Mutating a minibinder against a Dyadobacter DUF2383 protein

The target is a DUF2383 domain-containing protein from Dyadobacter.

Target sequence: MENVKDIVKQVIKIWRLFKTQQSALAVAMRQDVSYEMRNLLSRDYMICLVIKKEMANLYDSLKCCMRDGCITRPDQHYADTTVPSDDVNMAFSKIVNVHQQIITEYRILLDLIKDTSINASILHQHLDQMEKMSEDLSARPPALIL

Starting binder sequence: SLERLFDVIREENKDDPPDRDEVEIYAHALASIFGLSEEEAEEVVDELFEFFNDNRSSSSSEDLVERLEELIRRFRRLQ

In silico complex, binder last:
């Protein structure tokens, strides 16, 4: 099932991007940001956490269908979590860029599954949440607390 | 849903309770969702920290949801 392996690899790629995003959000939240910005970043962190778990569940369901079991679980993959720790503008830029990459990778995943029996409904929900969060982040540029 | 959010939080912290920084993330996410004041967010921090570090409390996500819904209802009655 070569198509299933490509789908699973894409799911893992997206999962790693969410792990990277959580790390970038944690760095940004350690900075001296406003209460409103902290709330926004914390909401994004929790959305990423929930969706990351749902992607892990999708991986488990796909692995069961493969019967080969050769692909390592997402939570066992190395994730690049390197983010500059002392510059809120760089952390915020990383957050915005990773959000856009996640959106792009979801569109690739949806294309990969469009001729399969895999239910796309949850992936469309994820994409909608990411697009809305990306809009909220773009409308509120980072600023230090005065 | 709120219960699903807390199920995920429980799973992430099943082996060790979350530290204060992690609890603050959870509380500020709730503050964003429910439009809580900064003072109300601090009460949510205290409630969550107590829940995860209380060896005598039930560990179910349903219990946490019930405690937080009651707290939020109190905030709305005081407004």
């Amino acid at each position: 099932m070569e198509n299933v392996k490509d789908i699973v690899k894409q799911v893992i790629k997206i999962w790693r991007l969410f792990k990277t995003q959580q790390s970038a959000l944690a760095v940004a939240m350690r900075q001296d940001v406003s209460y409103e910005m902290r709330n926004l970043l914390s909401r994004d962190y929790m959305i990423c956490l929930v969706i990351k778990k749902e992607m892990a569940n999708l991986y488990d369901s796909l692995k069961c269908c493969m019967r080969d079991g050769c692909i390592t679980r997402p939570d066992q993959h190395y994730a690049d979590t390197t983010v500059p720790s002392d510059d809120v503008n760089m952390a915020f830029s990383k957050i915005v860029n990773v959000h856009q990459q996640i959106i792009t990778e979801y569109r690739i995943l949806l294309d990969l599954i469009k001729d399969t029996s895999i239910n796309a409904s949850i992936l469309h929900q994820h994409l909608d949440q990411m697009e809305k969060m990306s809009e909220d982040l773009s409308a509120r540029p980072p600023a230090l607390i005065l | 849903s709120l219960e699903r959010l807390f199920d995920v939080i429980r799973e992430e912290n099943k082996d060790d309770p979350p530290d204060r920084d992690e609890v603050e993330i959870y509380a500020h996410a709730l503050a964003s969702i429910f439009g809580l004041s900064e003072e109300e967010a601090e009460e949510v921090v205290d409630e969550l920290f107590e829940f995860f570090n209380d060896n005598r409390s039930s560990s179910s996500s349903e219990d946490l949801v019930e405690r937080l819904e009651e707290l939020i209802r109190r905030f709305r009655r005081l407004q």

All structures and binding effects here are computed rather than measured, so they may be mistaken.

What happens if we change His28 to Asn in the binder's second helix? The histidine rests against the target's Tyr35, Arg38 and Asn39, and hydrogen bonds to Asn39.

Prediction: The mutant is inferior by the score, so the starting design stays. Asn28 keeps only the Arg38 contact, and binder Ser32 leaves target Arg43. A new salt bridge from binder Glu12 to target Lys52 apparently cannot make up for the missing ring.

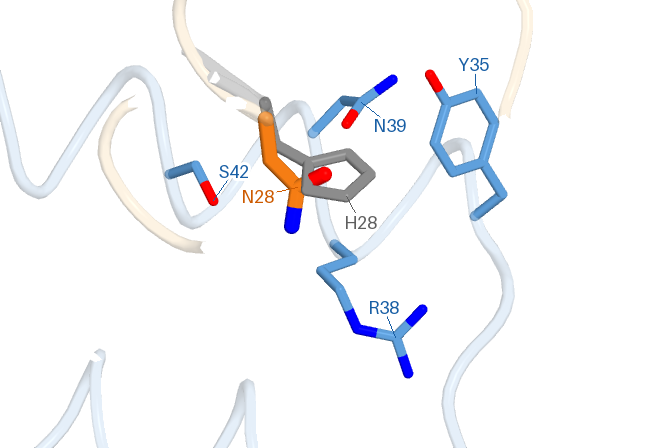
His28 to Asn, with the old side chain in gray, the new one in orange, and target Tyr35, Arg38, Asn39 and Ser42 in blue. The close-ups each come from a single predicted structure, whose polar contacts are dashed; only those that persist from model to model count as bonds in the text.

What about Arg4 to Tyr in the binder's first helix? The arginine lies against target Glu54 and forms a salt bridge with it.

Prediction: This mutant is expected to be a stronger binder and becomes the best design so far. Tyr4 hydrogen bonds to Glu54, while binder Glu11 settles against target Lys53 and binder Glu12 pairs with target Lys52. The gain may come from how the whole helix sits.

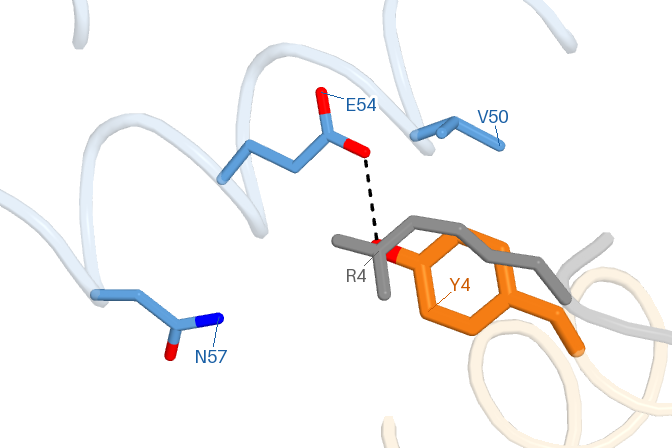
Arg4 to Tyr, with target Val50, Glu54 and Asn57.

With that tyrosine carried forward, how does Tyr4 to Leu fare? It replaces the hydrogen bond partner of target Glu54 with a nonpolar side chain.

Prediction: A weaker binder is expected, and Tyr4 stays. Leucine makes no lasting contact with the target, probably because it has neither the reach nor a polar group to engage Glu54.

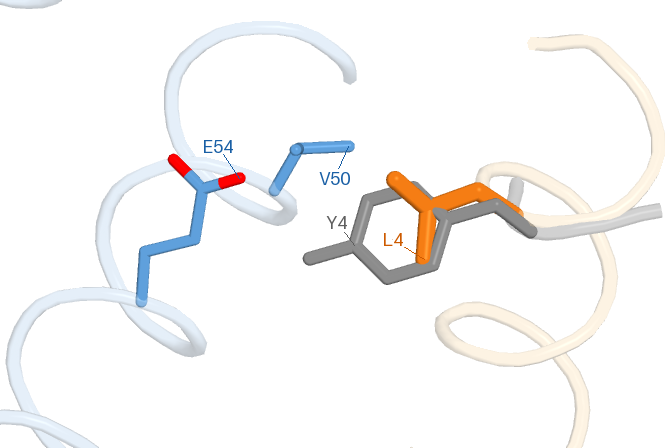
Tyr4 to Leu, with target Val50 and Glu54.

What does Leu5 to His do, one position along the binder? The leucine sits against target Met46.

Prediction: The score is about level with the best design so far, which keeps Leu5. His5 touches target Met46 and Val50, and binder Ala29 and Ile33 reach target Arg43. Binder Glu12 trades target Leu49 and Lys52 for a salt bridge with Lys53, against which binder Glu11 no longer packs. The gains and losses plausibly cancel.

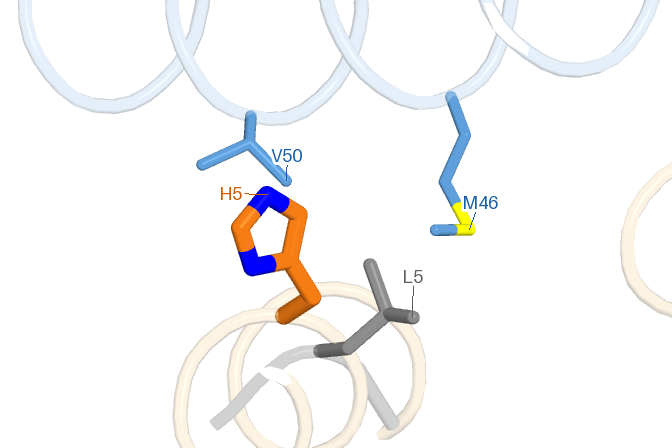
Leu5 to His, with target Met46 and Val50.

How does the binder respond to His28 to Lys? A flexible, positively charged chain replaces the ring that meets target Tyr35, Arg38 and Asn39.

Prediction: By the score, the mutant is far inferior, and His28 remains. Lys28 only grazes target Ser42, and binder Ser37 and Ala41 both lose their hold on target Tyr35. Lysine offers no flat face for packing, and its charge may be unwelcome near Arg38.

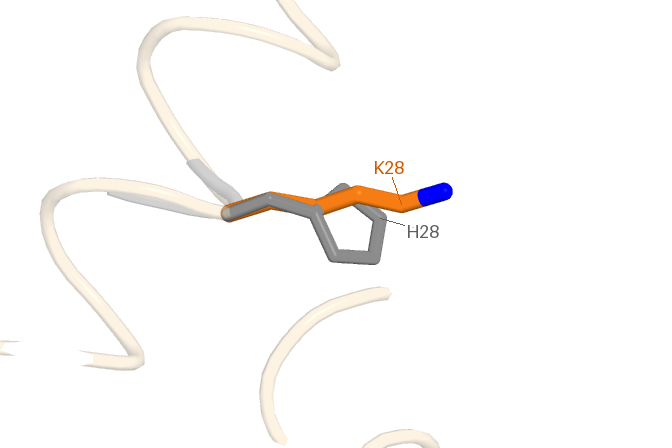
His28 to Lys, with the old binder overlaid on the new pose and no target residue near enough to draw.

What follows from Ala29 to Gln in the binder's second helix? The alanine's methyl group nestles against target Ser42 and Met46.

Prediction: This is expected to be a much weaker binder, so it is set aside. Gln29 still touches Met46 and has a backbone hydrogen bond with Ser42, but binder Ser32 loses target Asn39. The longer side chain may crowd a spot where the helices approach closely.

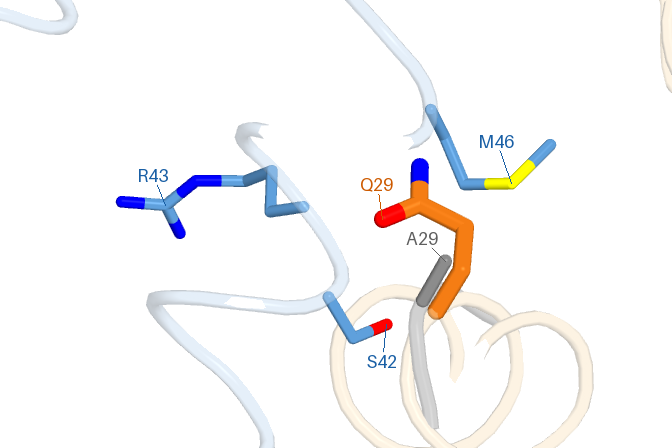
Ala29 to Gln, with target Ser42, Arg43 and Met46.

And Ala31 to Tyr, on the same binder helix? The alanine only brushes target Tyr35 and Asn39.

Prediction: The mutant is far inferior by the score, and Ala31 stays. Tyr31 packs against both target residues, but binder Ala41 loses target Tyr35 and binder Glu11 stops packing against target Lys53. Added bulk here seems to unsettle contacts elsewhere.

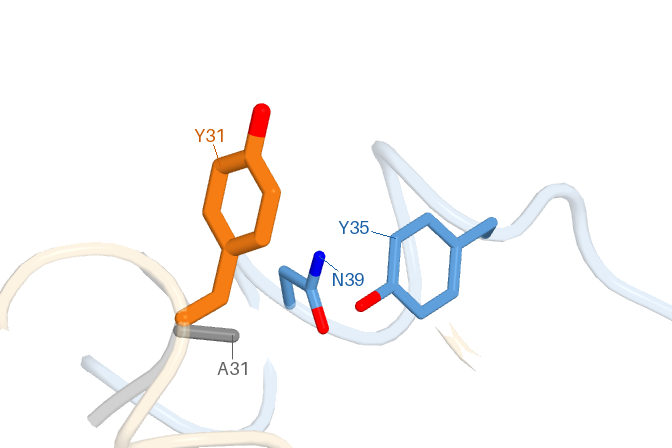
Ala31 to Tyr, with target Tyr35 and Asn39.

Back on the binder's first helix, what is the effect of Tyr4 to Asp? A short acid takes the place of the ring that hydrogen bonds to target Glu54.

Prediction: Binding is expected to be much weaker, and the mutation is dropped. Asp4 finds no stable partner, and binder Glu11 loses its packing with target Lys53. Repulsion from Glu54 could explain why aspartate costs more than leucine.

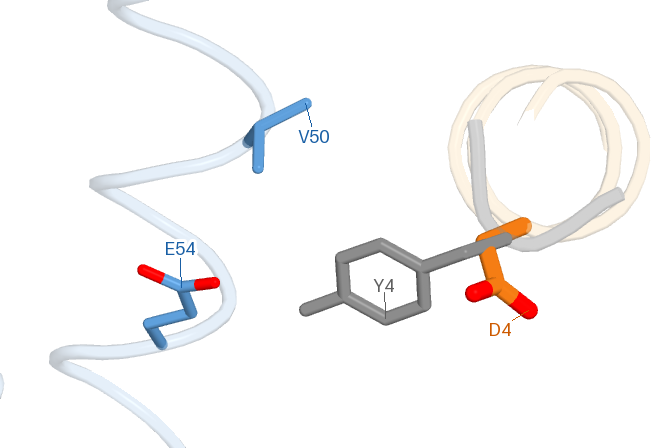
Tyr4 to Asp, with target Val50 and Glu54.

What if the binder takes Glu11 to Val? The glutamate lies along target Lys53 and forms a salt bridge with it.

Prediction: Valine is inferior by the score, so Glu11 is kept. Val11 has no persistent contact with the target. Short and uncharged, it presumably replaces neither the packing nor the charge pairing.

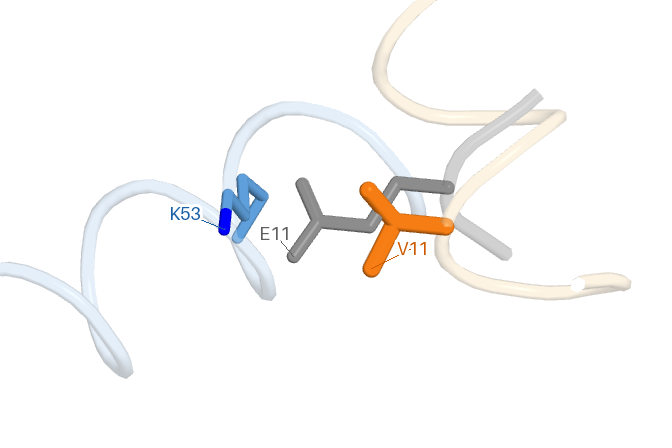
Glu11 to Val, with target Lys53.

How does Ala31 to Val compare with the best design so far? This puts a compact, branched side chain where the binder's alanine skims target Tyr35 and Asn39.

Prediction: A much weaker binder is expected, and alanine again stays. Val31 meets Asn39, but binder Ser32 loses that residue and binder Ala41 loses Tyr35. Both larger residues tried here cost the Ala41 contact, suggesting that there is little spare room.

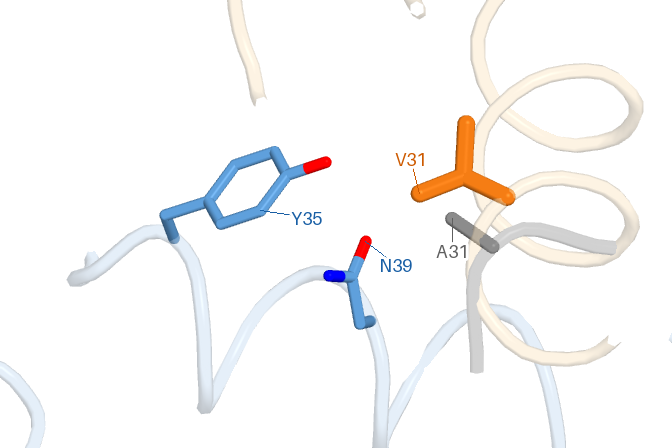
Ala31 to Val, with target Tyr35 and Asn39.

What comes of Val8 to Glu in the binder's first helix? The valine is tucked against target Leu49 and Lys53.

Prediction: The score puts this mutant far below the best design so far, and Val8 is retained. The modelled complex is too uncertain for its contacts to be read. One possible cause is the cost of burying a charge against Leu49.

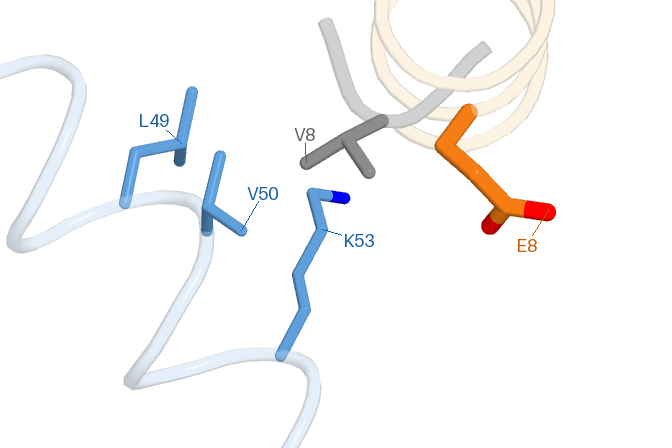
Val8 to Glu, with target Leu49, Val50 and Lys53.

What about Glu12 to Asp, which keeps the charge on a shorter chain? The binder's glutamate touches target Leu49 and forms a salt bridge with target Lys52.

Prediction: Expected binding is essentially unchanged, and Glu12 stays. Asp12 holds on to Leu49 but gives up the salt bridge, which suggests that this charge pair contributes little.

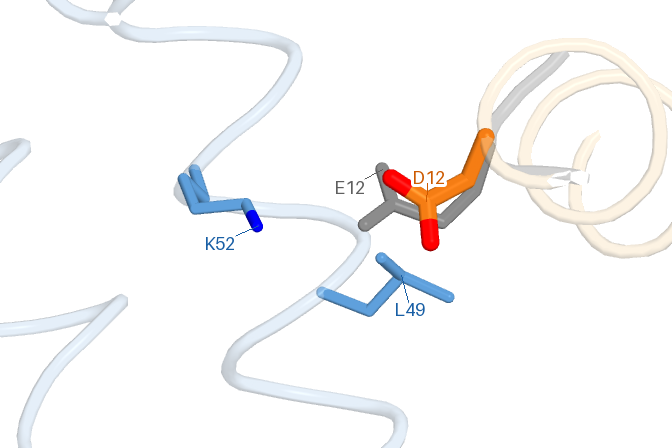
Glu12 to Asp, with target Leu49 and Lys52.

Where does Tyr4 to Asn leave the binder? A small, neutral amide replaces the tyrosine that hydrogen bonds to target Glu54.

Prediction: The mutant is inferior by the score and is not kept. Although asparagine can donate hydrogen bonds, Asn4 makes no consistent target contact. Taken with leucine and aspartate, this suggests that the position needs length as well as a donor.

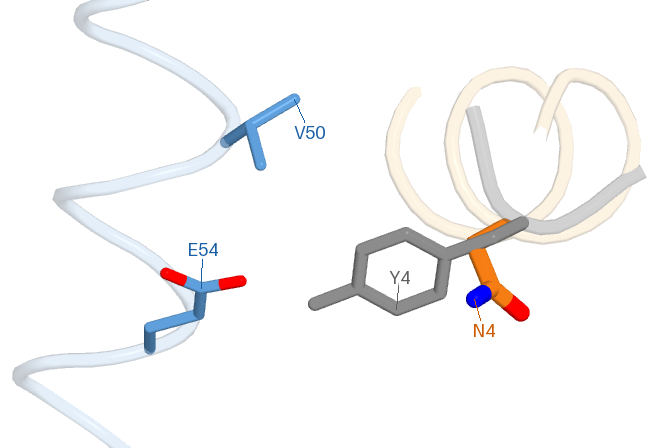
Tyr4 to Asn, with target Val50 and Glu54.

In the binder's third helix, what does Ala41 to Lys bring? The alanine sits against the ring of target Tyr35.

Prediction: This mutant is expected to bind much more weakly, so Ala41 remains. Lys41 hardly meets Tyr35, and binder Glu11 no longer packs against target Lys53. A long, charged chain probably cannot fit where the methyl group does.

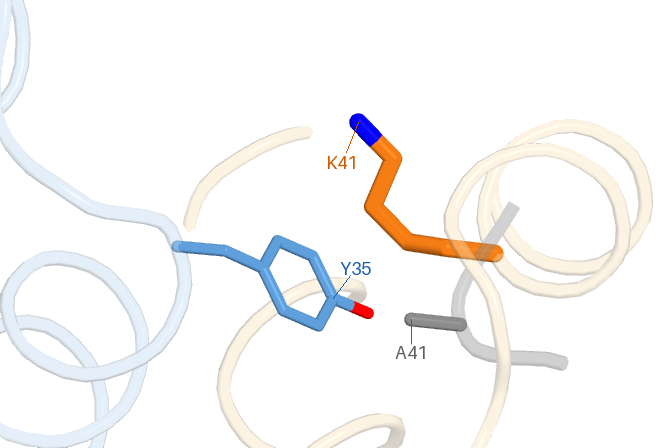
Ala41 to Lys, with target Tyr35.

How does His28 to Tyr play out? The binder's histidine contacts target Tyr35, Arg38 and Asn39, with a hydrogen bond to Asn39.

Prediction: The mutant is superior by the score and becomes the best design so far, carrying both Tyr4 and Tyr28. The new ring lies against Tyr35 and Arg38, and binder Ala29 gains a backbone hydrogen bond with target Ser42. The position loses Asn39, so aromatic packing, which neither asparagine nor lysine supplies, seems to matter more than that hydrogen bond.

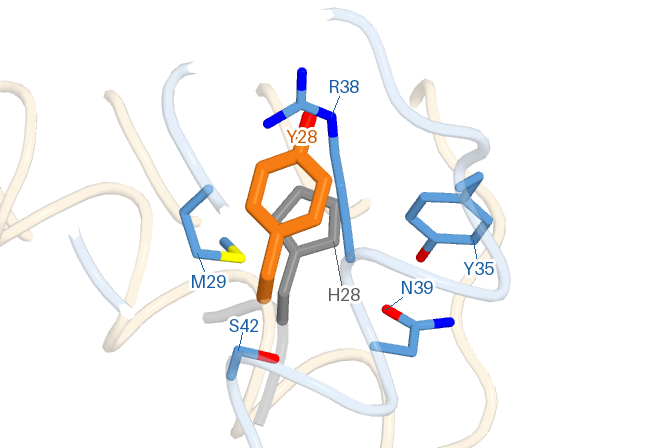
His28 to Tyr, with target Met29, Tyr35, Arg38, Asn39 and Ser42.

On this background, what happens with Glu38 to Arg? The mutation reverses the charge of a residue in the binder's third helix that leans on target Tyr35.

Prediction: A weaker binder is expected, and Glu38 is kept. The arginine still touches Tyr35, while binder Ala29 loses its backbone hydrogen bond with target Ser42. The contacts at the mutated position do not explain the decline.

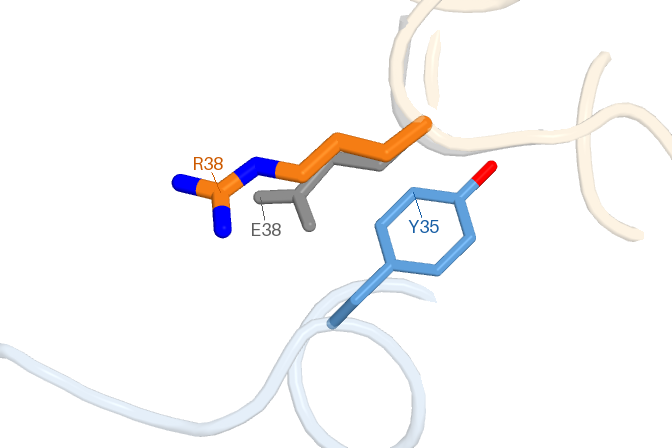
Binder Glu38 to Arg, with target Tyr35.

What does Asp21 to Leu do in the binder's second helix? The aspartate makes only glancing contact with target Arg30.

Prediction: By the score, leucine is far inferior, so Asp21 stays. Leu21 packs against Arg30, but binder Ile25 loses target Ala26 and binder Ala29 loses its hydrogen bond with target Ser42. The mutation may remove a useful attraction to the arginine, or nudge the helix out of place.

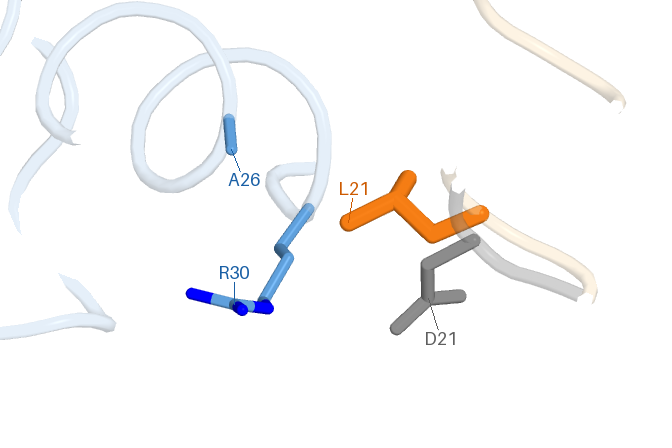
Asp21 to Leu, with target Ala26 and Arg30.

The best design overall combines Arg4 to Tyr with His28 to Tyr. It is expected to be a stronger binder than the starting design, and its interface is modelled with confidence.

Final binder sequence: SLEYLFDVIREENKDDPPDRDEVEIYAYALASIFGLSEEEAEEVVDELFEFFNDNRSSSSSEDLVERLEELIRRFRRLQ

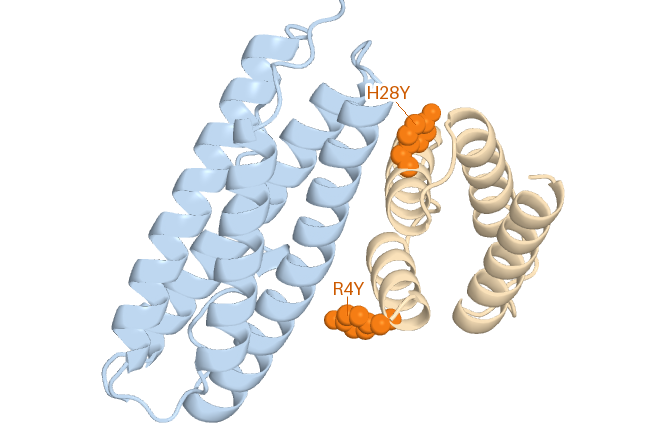
The final complex, with the target in pale blue, the binder in pale orange and the side chains that differ from the start as orange spheres.

The predictions favor a binder that covers the target's Met46 and Leu49 with largely nonpolar side chains, here Leu5, Val8, Ile9, Tyr26 and Ala29, while binder Ile25 meets target Ala26, Met29, Ser42 and Tyr45. Around that core, they favor an aromatic ring at binder position 28 against target Tyr35 and Arg38, and a long, neutral hydrogen bond donor at position 4 facing target Glu54. Tyrosine is the best residue tried at both. Acidic residues at binder positions 11 and 21, near target Lys53 and Arg30, are preferred to the nonpolar replacements tried, and glutamate is preferred to arginine at binder position 38.

The binder's positions 5 and 12 have some latitude, accepting histidine and aspartate respectively. The predictions argue against a negative charge at position 8, short side chains at position 4 and loss of the ring at position 28. They also favor keeping alanine at positions 29, 31 and 41, where every larger residue tried is far inferior by the score, even when it makes new contacts.